User: The target is the putative auto-transporter adhesin head GIN domain-containing protein from Flavobacteriales.

Target sequence: MKKYALYFLLLLLLGSCGISEDCFKGNGNQVTQSFPISGFTKIKVYNGIGLVVKEGPNYEVNVTTSDNILDKIDIGLTGENGEMLVVKDNSTCNIARDYGQTTVYITIPDGTISTFPLIQELELHSKTEQKIQSEGILHSPIVRLFSLGDDGDEAGTSDFYIHIDNNQFVVESNTVSNFYINGHCNEMLLNFYFGNGRFYGDELLAENIKLFHRGSNDMMVFPIQKIEGTIYATGNVILKNVPPIVNVEEVYTGRIIY

Starting minibinder: DDDDDDLEEVFEVLEKNAEKFADLFFDVPVDEAFKAFLGYVKKNKDDSDYEKLFDDFAKEAKKYKKKGNIQDFVDKYKN

Structure prediction before any mutation:
């Protein structure tokens, strides 16, 4: 046992050279660490961090990354009631590492045990270029996806791959993020405040859709009962099904495409 | 025309405050809330300070939200 401790100590000493050491770290070995974090209903991930969310009986929070940078991954709860899990990579830069090396795997409660009820409003916030995805179907009655940049805050550029079967699904975006969404919802709110991202919901059966579309690129949707709202810019809304009620104002050049 | 000018200024404010706007009007379609803010701007033309207009609009909206009647606030201004 002492010889392994000595080898480990020697390895630590060899790794202490150089300014901006994080910039030149290679990929190392992939490791996974569990974190005993629970109680959140909102998740925010920053640059270099991908997100996989699934449902299960208990909270689980696992980070898979390089053993070289694991100690630079900052993960914790924020908000007045600890409602938001935040994951950041505090490494200073990356010249030598492969893109997308860090993923956080999160299990959220599915409501099968009373101690951890189903999250009523799940929020997924991207401040990253890495994928945001579900594993399996999300059933939280409200699911909101955020890809926003404001003054004084970072903007995400993630693509989102989410499967839902729920009551309300909401997208809040002003970036370049694309959204690939499948399943069913009773109500969908698509709010593209700005940007050139796209929405691919051709396999998302949405009973009612409400639009605020000021994006420059297209939304592809499958409304069942109604689509309503306003297209303000150049982005179109392509209907994969024509519902009985279409009540969409077209302010500029963007159109409903039948 | 005056409506077109107000629209662009309101969009600029919305771009800077998108998270705050989305959070405040969670229970309302954003298009309705946006039209309410545009209506608020038209009723309160204190030229050149659309950021202050948004701040005042948001403060009033929060009062309605605490009472559980944010839709009444939206209806007040979206005409």
């Amino acid at each position: 046992m002492k010889k392994y401790a000595l080898y480990f100590l020697l390895l630590l000493l060899l790794g202490s050279c150089g300014i901006s050491e994080d910039c030149f770290k290679g990929n190392g070995n992939q490791v996974t660490q569990s974190f005993p974090i629970s109680g959140f209903t909102k998740i925010k991930v920053y640059n270099g961090i991908g997100l996989v969310v699934k449902e299960g009986p208990n909270y689980e929070v696992n980070v898979t990354t390089s053993d070289n940078i694991l100690d630079k991954i900052d993960i914790g709860l924020t908000g007045e009631n600890g409602e938001m899990l935040v994951v950041k990579d505090n490494s200073t830069c990356n010249i030598a590492r492969d893109y997308g090396q860090t993923t956080v795997y999160i299990t959220i409660p599915d409501g099968t045990i009373s101690t951890f009820p189903l999250i009523q409003e799940l929020e997924l916030h991207s401040k990253t270029e890495q994928k945001i995805q579900s594993e399996g179907i999300l059933h939280s009655p409200i699911v909101r996806l955020f890809s926003l940049g404001d003054d004084g805050d970072e903007a995400g550029t993630s693509d989102f791959y989410i499967h839902i079967d729920n009551n309300q699904f909401v997208v809040e975006s002003n970036t370049v993020s694309n959204f690939y969404i499948n399943g069913h919802c009773n109500e969908m709110l698509l709010n593209f405040y700005f940007g050139n991202g796209r929405f691919y919901g051709d396999e998302l059966l949405a009973e009612n859709i409400k639009l605020f579309h000021r994006g420059s690129n297209d939304m592809m949707v499958f409304p069942i009962q109604k689509i309503e709202g306003t297209i303000y810019a150049t982005g179109n809304v392509i209907l994969k099904n024509v519902p009985p009620i279409v009540n969409v104002e077209e302010v500029y050049t963007g159109r409903i495409i039948y | 025309d005056d409506d077109d000018d107000d629209l662009e200024e309101v969009f600029e404010v919305l771009e800077k405050n998108a998270e705050k706007f989305a959070d405040l009007f969670f229970d309302v379609p954003v298009d309705e809330a946006f039209k309410a803010f545009l209506g608020y701007v038209k009723k309160n033309k204190d030229d050149s300070d659309y950021e202050k207009l948004f701040d005042d609009f948001a403060k009033e909206a929060k009062k309605y939200k605490k009472k559980g009647n944010i839709q009444d606030f939206v209806d007040k201004y979206k005409n």

All structures and binding outcomes here are computed predictions, not measurements.

Which way does affinity move with A22Y in the binder?

Expert: Sharply downward, by prediction. The binder's Ala22, in the first helix, lies against target Glu172 and hydrogen-bonds to Arg144 through a backbone contact. With tyrosine, no reliable complex emerges, suggesting too little room for a ring.

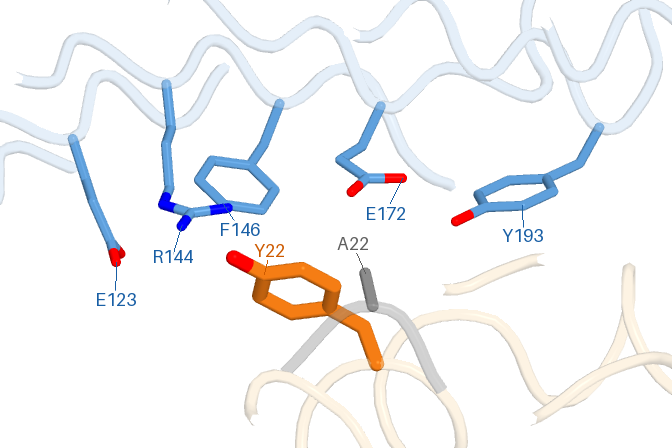
A22Y near target Arg144, Glu172 and Tyr193, with the old side chain gray, the new one orange and target residues blue. The close-ups each come from a single predicted structure, whose polar contacts are dashed; the discussion ignores those that don't recur across predictions.

User: Where does L7E+V30S stand against the working design, still the starting sequence?

Expert: Far behind in predicted binding. Binder Leu7 has no lasting target contact, while Val30, in the second helix, rests on target Asn191, Tyr193 and Phe212. This design finds no dependable placement. Serine may suit that largely aromatic patch poorly, but either edit could be responsible.

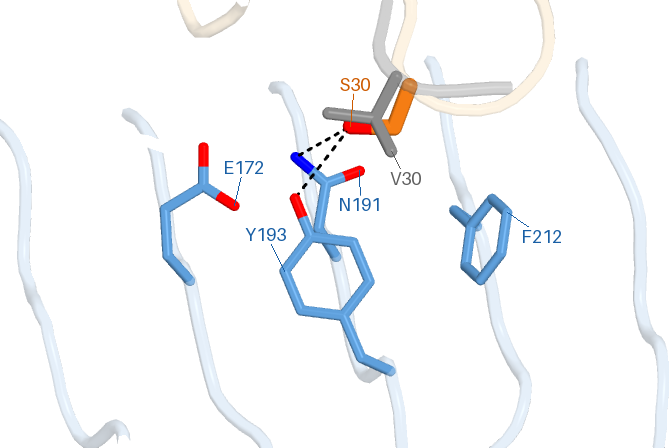
V30S beside target Asn191, Tyr193 and Phe212.

User: Which binds more strongly, K16R+N17G or the working design?

Expert: The working design, by a wide predicted margin. Binder Lys16 leans on target Asp151, and Asn17 grazes Asp150. After the edits, the binding mode is uncertain. Arginine keeps the charge, whereas glycine might loosen the first helix; their effects cannot be separated.

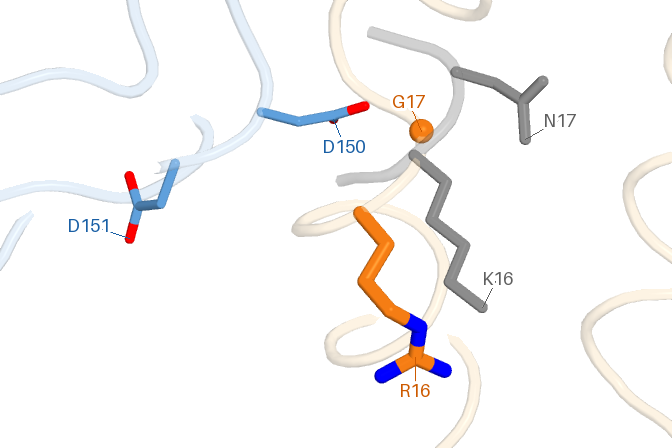
K16R+N17G near target Asp150 and Asp151.

User: Is binding diminished with E19R?

Expert: Yes, greatly, in the prediction. Binder Glu19 forms a salt bridge with target Lys127 and contacts Leu148 and Asp150. Arginine yields no convincing complex. Although target Asp150 and Asp153 offer nearby negative charge, pairing with Lys127 appears to matter more.

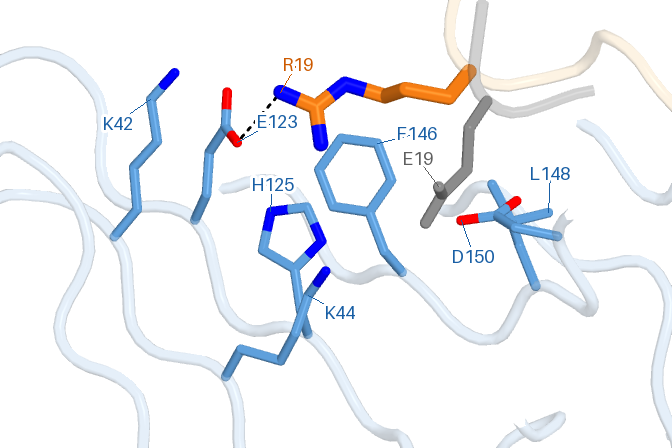
E19R with target Glu123, His125, Leu148 and Asp150.

User: How does V30M change binding?

Expert: It erodes predicted binding. Binder Met30 touches target Asn191, Tyr193 and Phe212, as valine does. However, binder Asp31 leaves Phe212, and Lys35 loses its hydrogen bond to target Thr230. The longer side chain may nudge the second helix away.

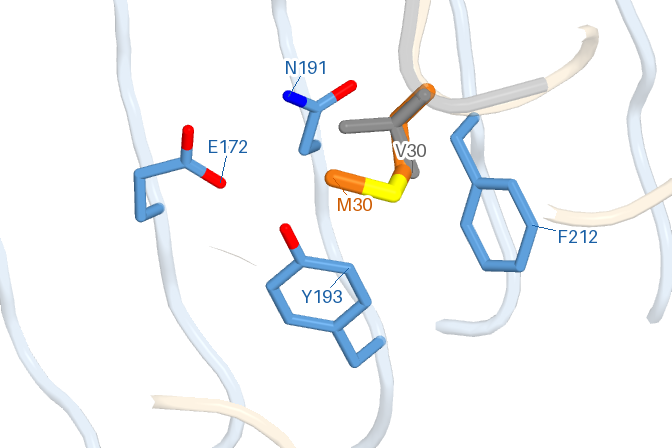
V30M against target Asn191, Tyr193 and Phe212.

User: Which way does affinity go with E8Y+F11W?

Expert: Steeply down, as modelled. Binder Glu8 makes no consistent contact, but Phe11 nestles against target Arg214 and Tyr232. This design has no trustworthy docking. Tryptophan may be too large there, though the tyrosine edit could contribute.

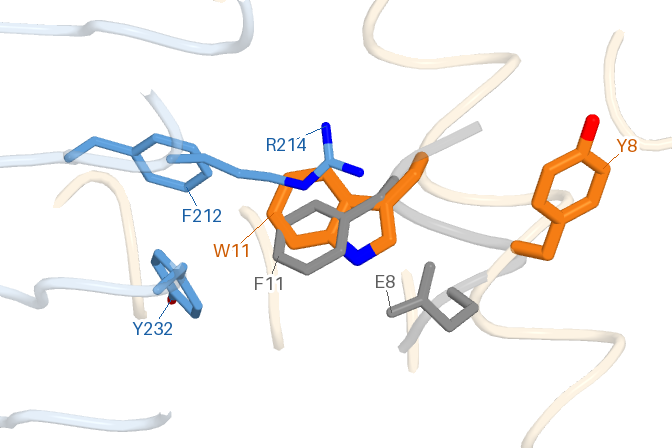
E8Y+F11W near target Phe212, Arg214 and Tyr232.

User: Where does V30A stand?

Expert: Ahead in predicted binding, so it becomes the working design. Binder Ala30 keeps target Asn191 and Tyr193 while giving up Phe212. Given the methionine result, a smaller side chain plausibly lets the helix settle more comfortably.

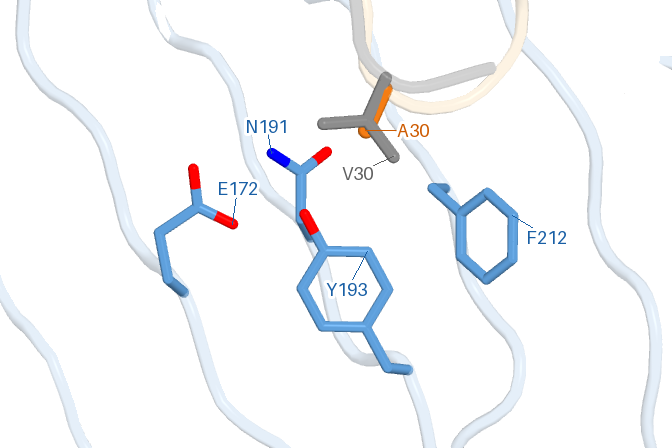
V30A beside target Asn191, Tyr193 and Phe212.

User: How does N17K+E19D rank against that new working design?

Expert: The working design is predicted to bind more strongly. Binder Lys17 still only brushes target Asp150, and Asp19 retains the Lys127 salt bridge. Elsewhere, binder Leu14, Lys16 and Asp31 lose packing against target Tyr193, Asp151 and Tyr232, respectively. The shorter acid might shift the binder, but it is not tested alone.

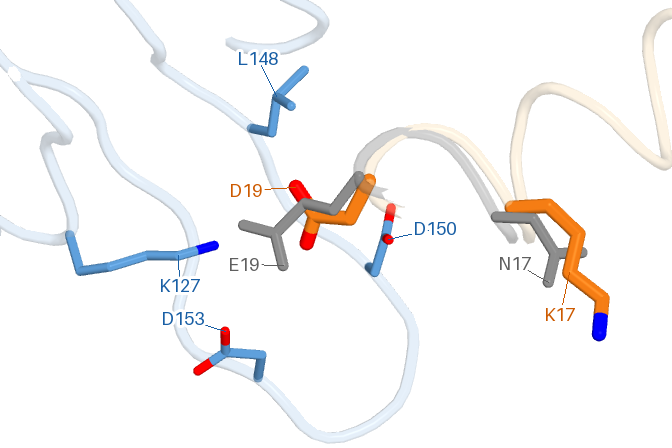
N17K+E19D near target Lys127, Leu148, Asp150 and Asp153.

User: Does F26H+D31N diminish binding?

Expert: Yes, according to the prediction. In the binder's loop, His26 lies against target Arg144 as phenylalanine does, adding a backbone hydrogen bond. Binder Asn31 preserves aspartate's hydrogen bonds to target Thr230 and Tyr232, while its packing moves from Tyr232 to Phe212. These contacts do not explain the decline.

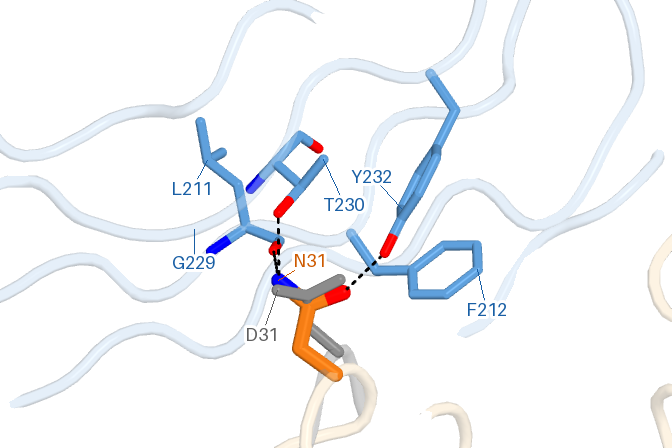
D31N with target Phe212, Thr230 and Tyr232.

User: What does E15F+K16R do to binding?

Expert: It weakens predicted binding. Binder Glu15 touches target Phe194 and pairs with Arg214. Phenylalanine keeps Phe194 and adds Asp151, but cannot form the salt bridge. Binder Arg16 only skims Asp150 and Asp151, and Leu14 leaves target Tyr193. The lost charge pair is a plausible cause, though not an isolated one.

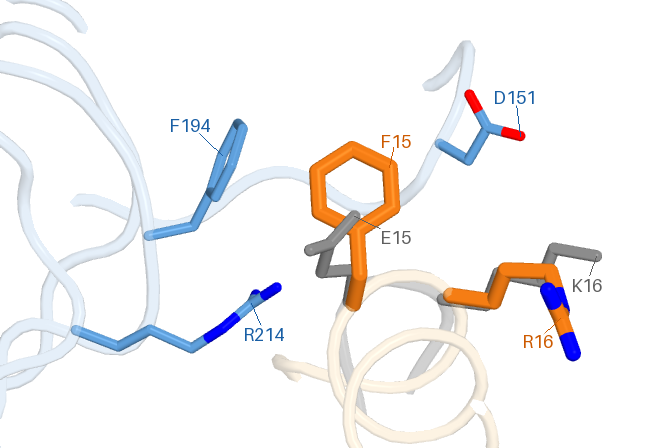
E15F+K16R near target Asp151, Phe194 and Arg214.

User: Which way does N17D+F21Y move affinity?

Expert: Far downward, in the model. Binder residue 17 still grazes target Asp150, and residue 21 still rests on Tyr193, while binder Asp31 loses its packing on target Tyr232. An added acid near Asp150 or a poorly accommodated hydroxyl could hurt, but the contacts hardly account for so large a drop.

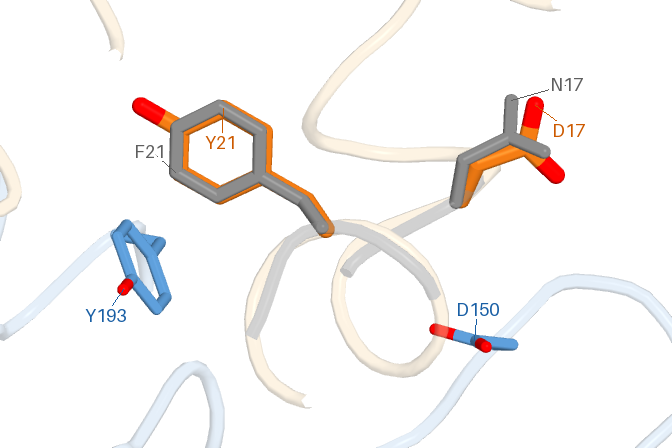
N17D+F21Y beside target Asp150 and Tyr193.

User: Where does D47E stand?

Expert: About level in predicted binding, and it is not kept. Neither acid at this binder loop position makes sustained target contact, so a conservative swap understandably matters little.

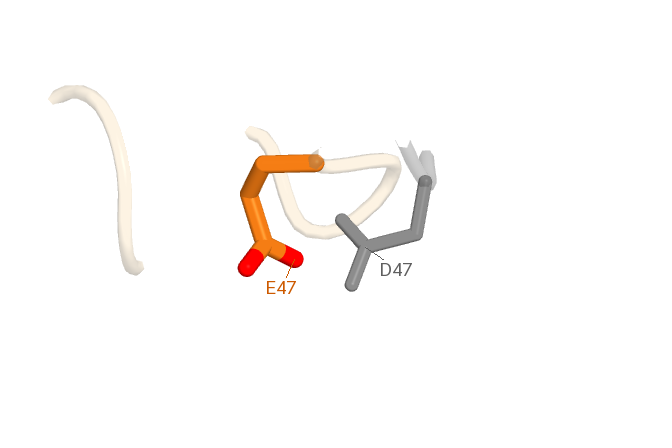
D47E, with no target residue close enough to draw.

User: Which binds better, D31N+K35L or the working design?

Expert: The working design is predicted to be much stronger. Binder Asp31 hydrogen-bonds to target Thr230 and Tyr232, while Lys35 bonds to Thr230 and pairs with Glu249. The edited binder has no well-defined placement. Leucine cannot make lysine's polar contacts, but D31N also appears in another weaker design, so both edits are suspect.

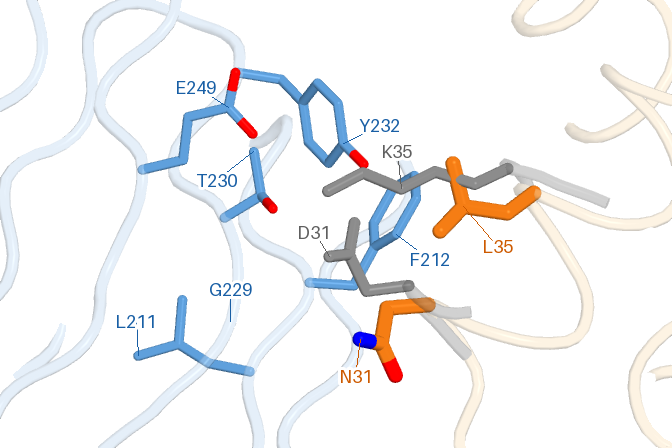
D31N+K35L near target Thr230, Tyr232 and Glu249.

User: Is binding diminished with A18D+F26M?

Expert: No, predicted binding is about the same, and the working design stays. Binder Asp18 keeps alanine's backbone hydrogen bond to target Asp150, adds a hydrogen bond to Asn174 and touches Tyr193, but brings like charge near Asp150. Binder Met26 keeps target Arg144 and gains a backbone hydrogen bond there. Binder Ala22 gains Tyr193, while Leu14 and Lys16 lose Tyr193 and Asp151, respectively. Gains and losses may cancel.

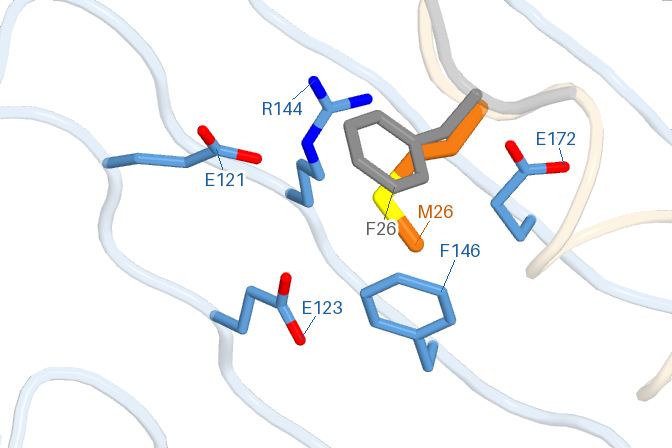
F26M with target Glu121, Glu123 and Arg144.

User: How does D31E change binding?

Expert: It severely erodes predicted binding. Binder Glu31 retains the hydrogen bond to target Thr230 but loses both the bond and the packing with Tyr232. Binder Lys35 also loses target Glu249, and Leu14 loses Tyr193. The charge is unchanged, so the extra length probably spoils the geometry.

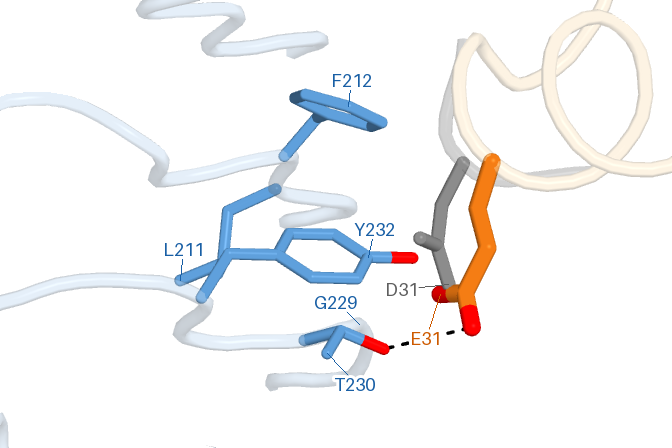
D31E beside target Phe212, Thr230 and Tyr232.

User: Which direction does affinity take with A30I?

Expert: A steep predicted fall. Binder Ala30 fits against target Asn191 and Tyr193, whereas isoleucine gives no credible complex. A bulky, branched side chain probably crowds this spot, consistent with alanine outperforming valine.

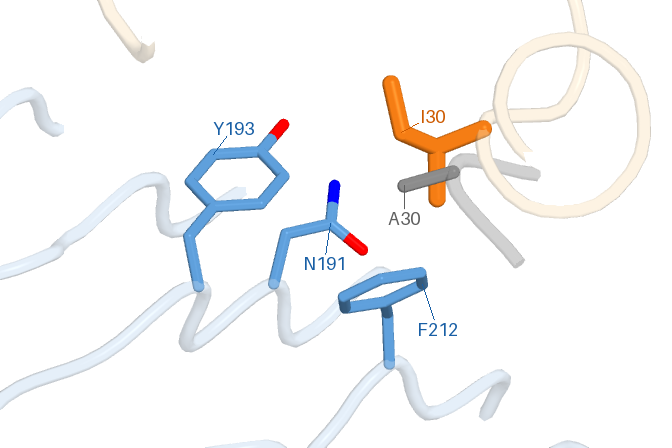
A30I against target Asn191, Tyr193 and Phe212.

User: Where does F25K+F26R stand?

Expert: Far ahead in predicted binding, and it becomes the working design. Binder Phe25 has no stable target contact, but Lys25 forms a salt bridge with target Glu172. Binder Arg26 keeps phenylalanine's contact with target Arg144, adds a backbone hydrogen bond, and pairs with Glu121 and Glu123.

These bridges apparently outweigh nearby positive charge from target Lys42 and Arg144, and the packing lost by binder Leu14 and Lys16. Histidine and methionine also make that backbone bond, in designs that do not improve, so charge is the likelier explanation. Neither edit can take the credit alone.

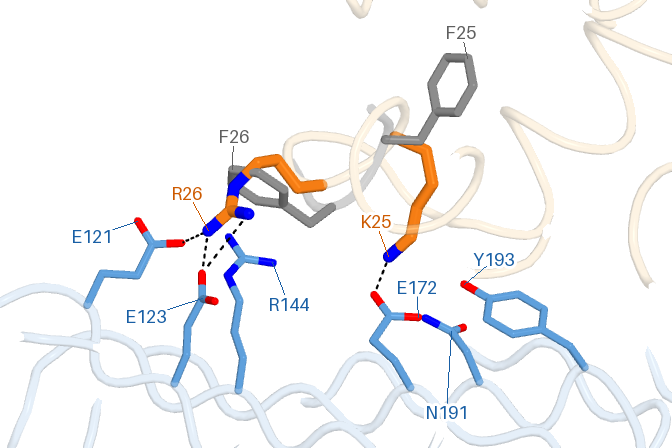
F25K+F26R with target Glu121, Glu123, Arg144 and Glu172.

User: Which design is best overall, and what does this target want?

Expert: The best carries F25K+F26R+V30A, with a confidently modelled interface and far better predicted binding than the start.

Final sequence: DDDDDDLEEVFEVLEKNAEKFADLKRDVPADEAFKAFLGYVKKNKDDSDYEKLFDDFAKEAKKYKKKGNIQDFVDKYKN

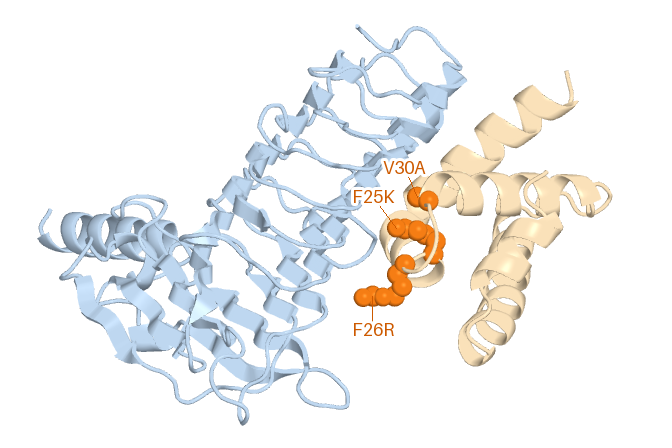
The final complex, with the target pale blue, the binder pale orange and side chains that differ from the start as orange spheres.

The predictions favor long, positive side chains at binder positions 25 and 26, reaching target Glu172, Glu121 and Glu123. They favor alanine at binder positions 22 and 30, where space seems tight, and Asp31 for its reach to target Thr230 and Tyr232.

The best design also keeps three salt bridges: binder Glu19 to target Lys127, Glu15 to Arg214, and Lys35 to Glu249. Binder Phe11, Leu14, Phe21 and Phe34 supply nonpolar packing across target Tyr193, Phe212, Arg214 and Tyr232, although Leu14 and Phe34 are never varied.

The predictions disfavor bulk at binder positions 22 and 30, arginine at 19, and a longer acid at 31. Replacing binder Phe11, Glu15, Phe21 or Lys35 also looks risky, though that evidence comes only from paired edits.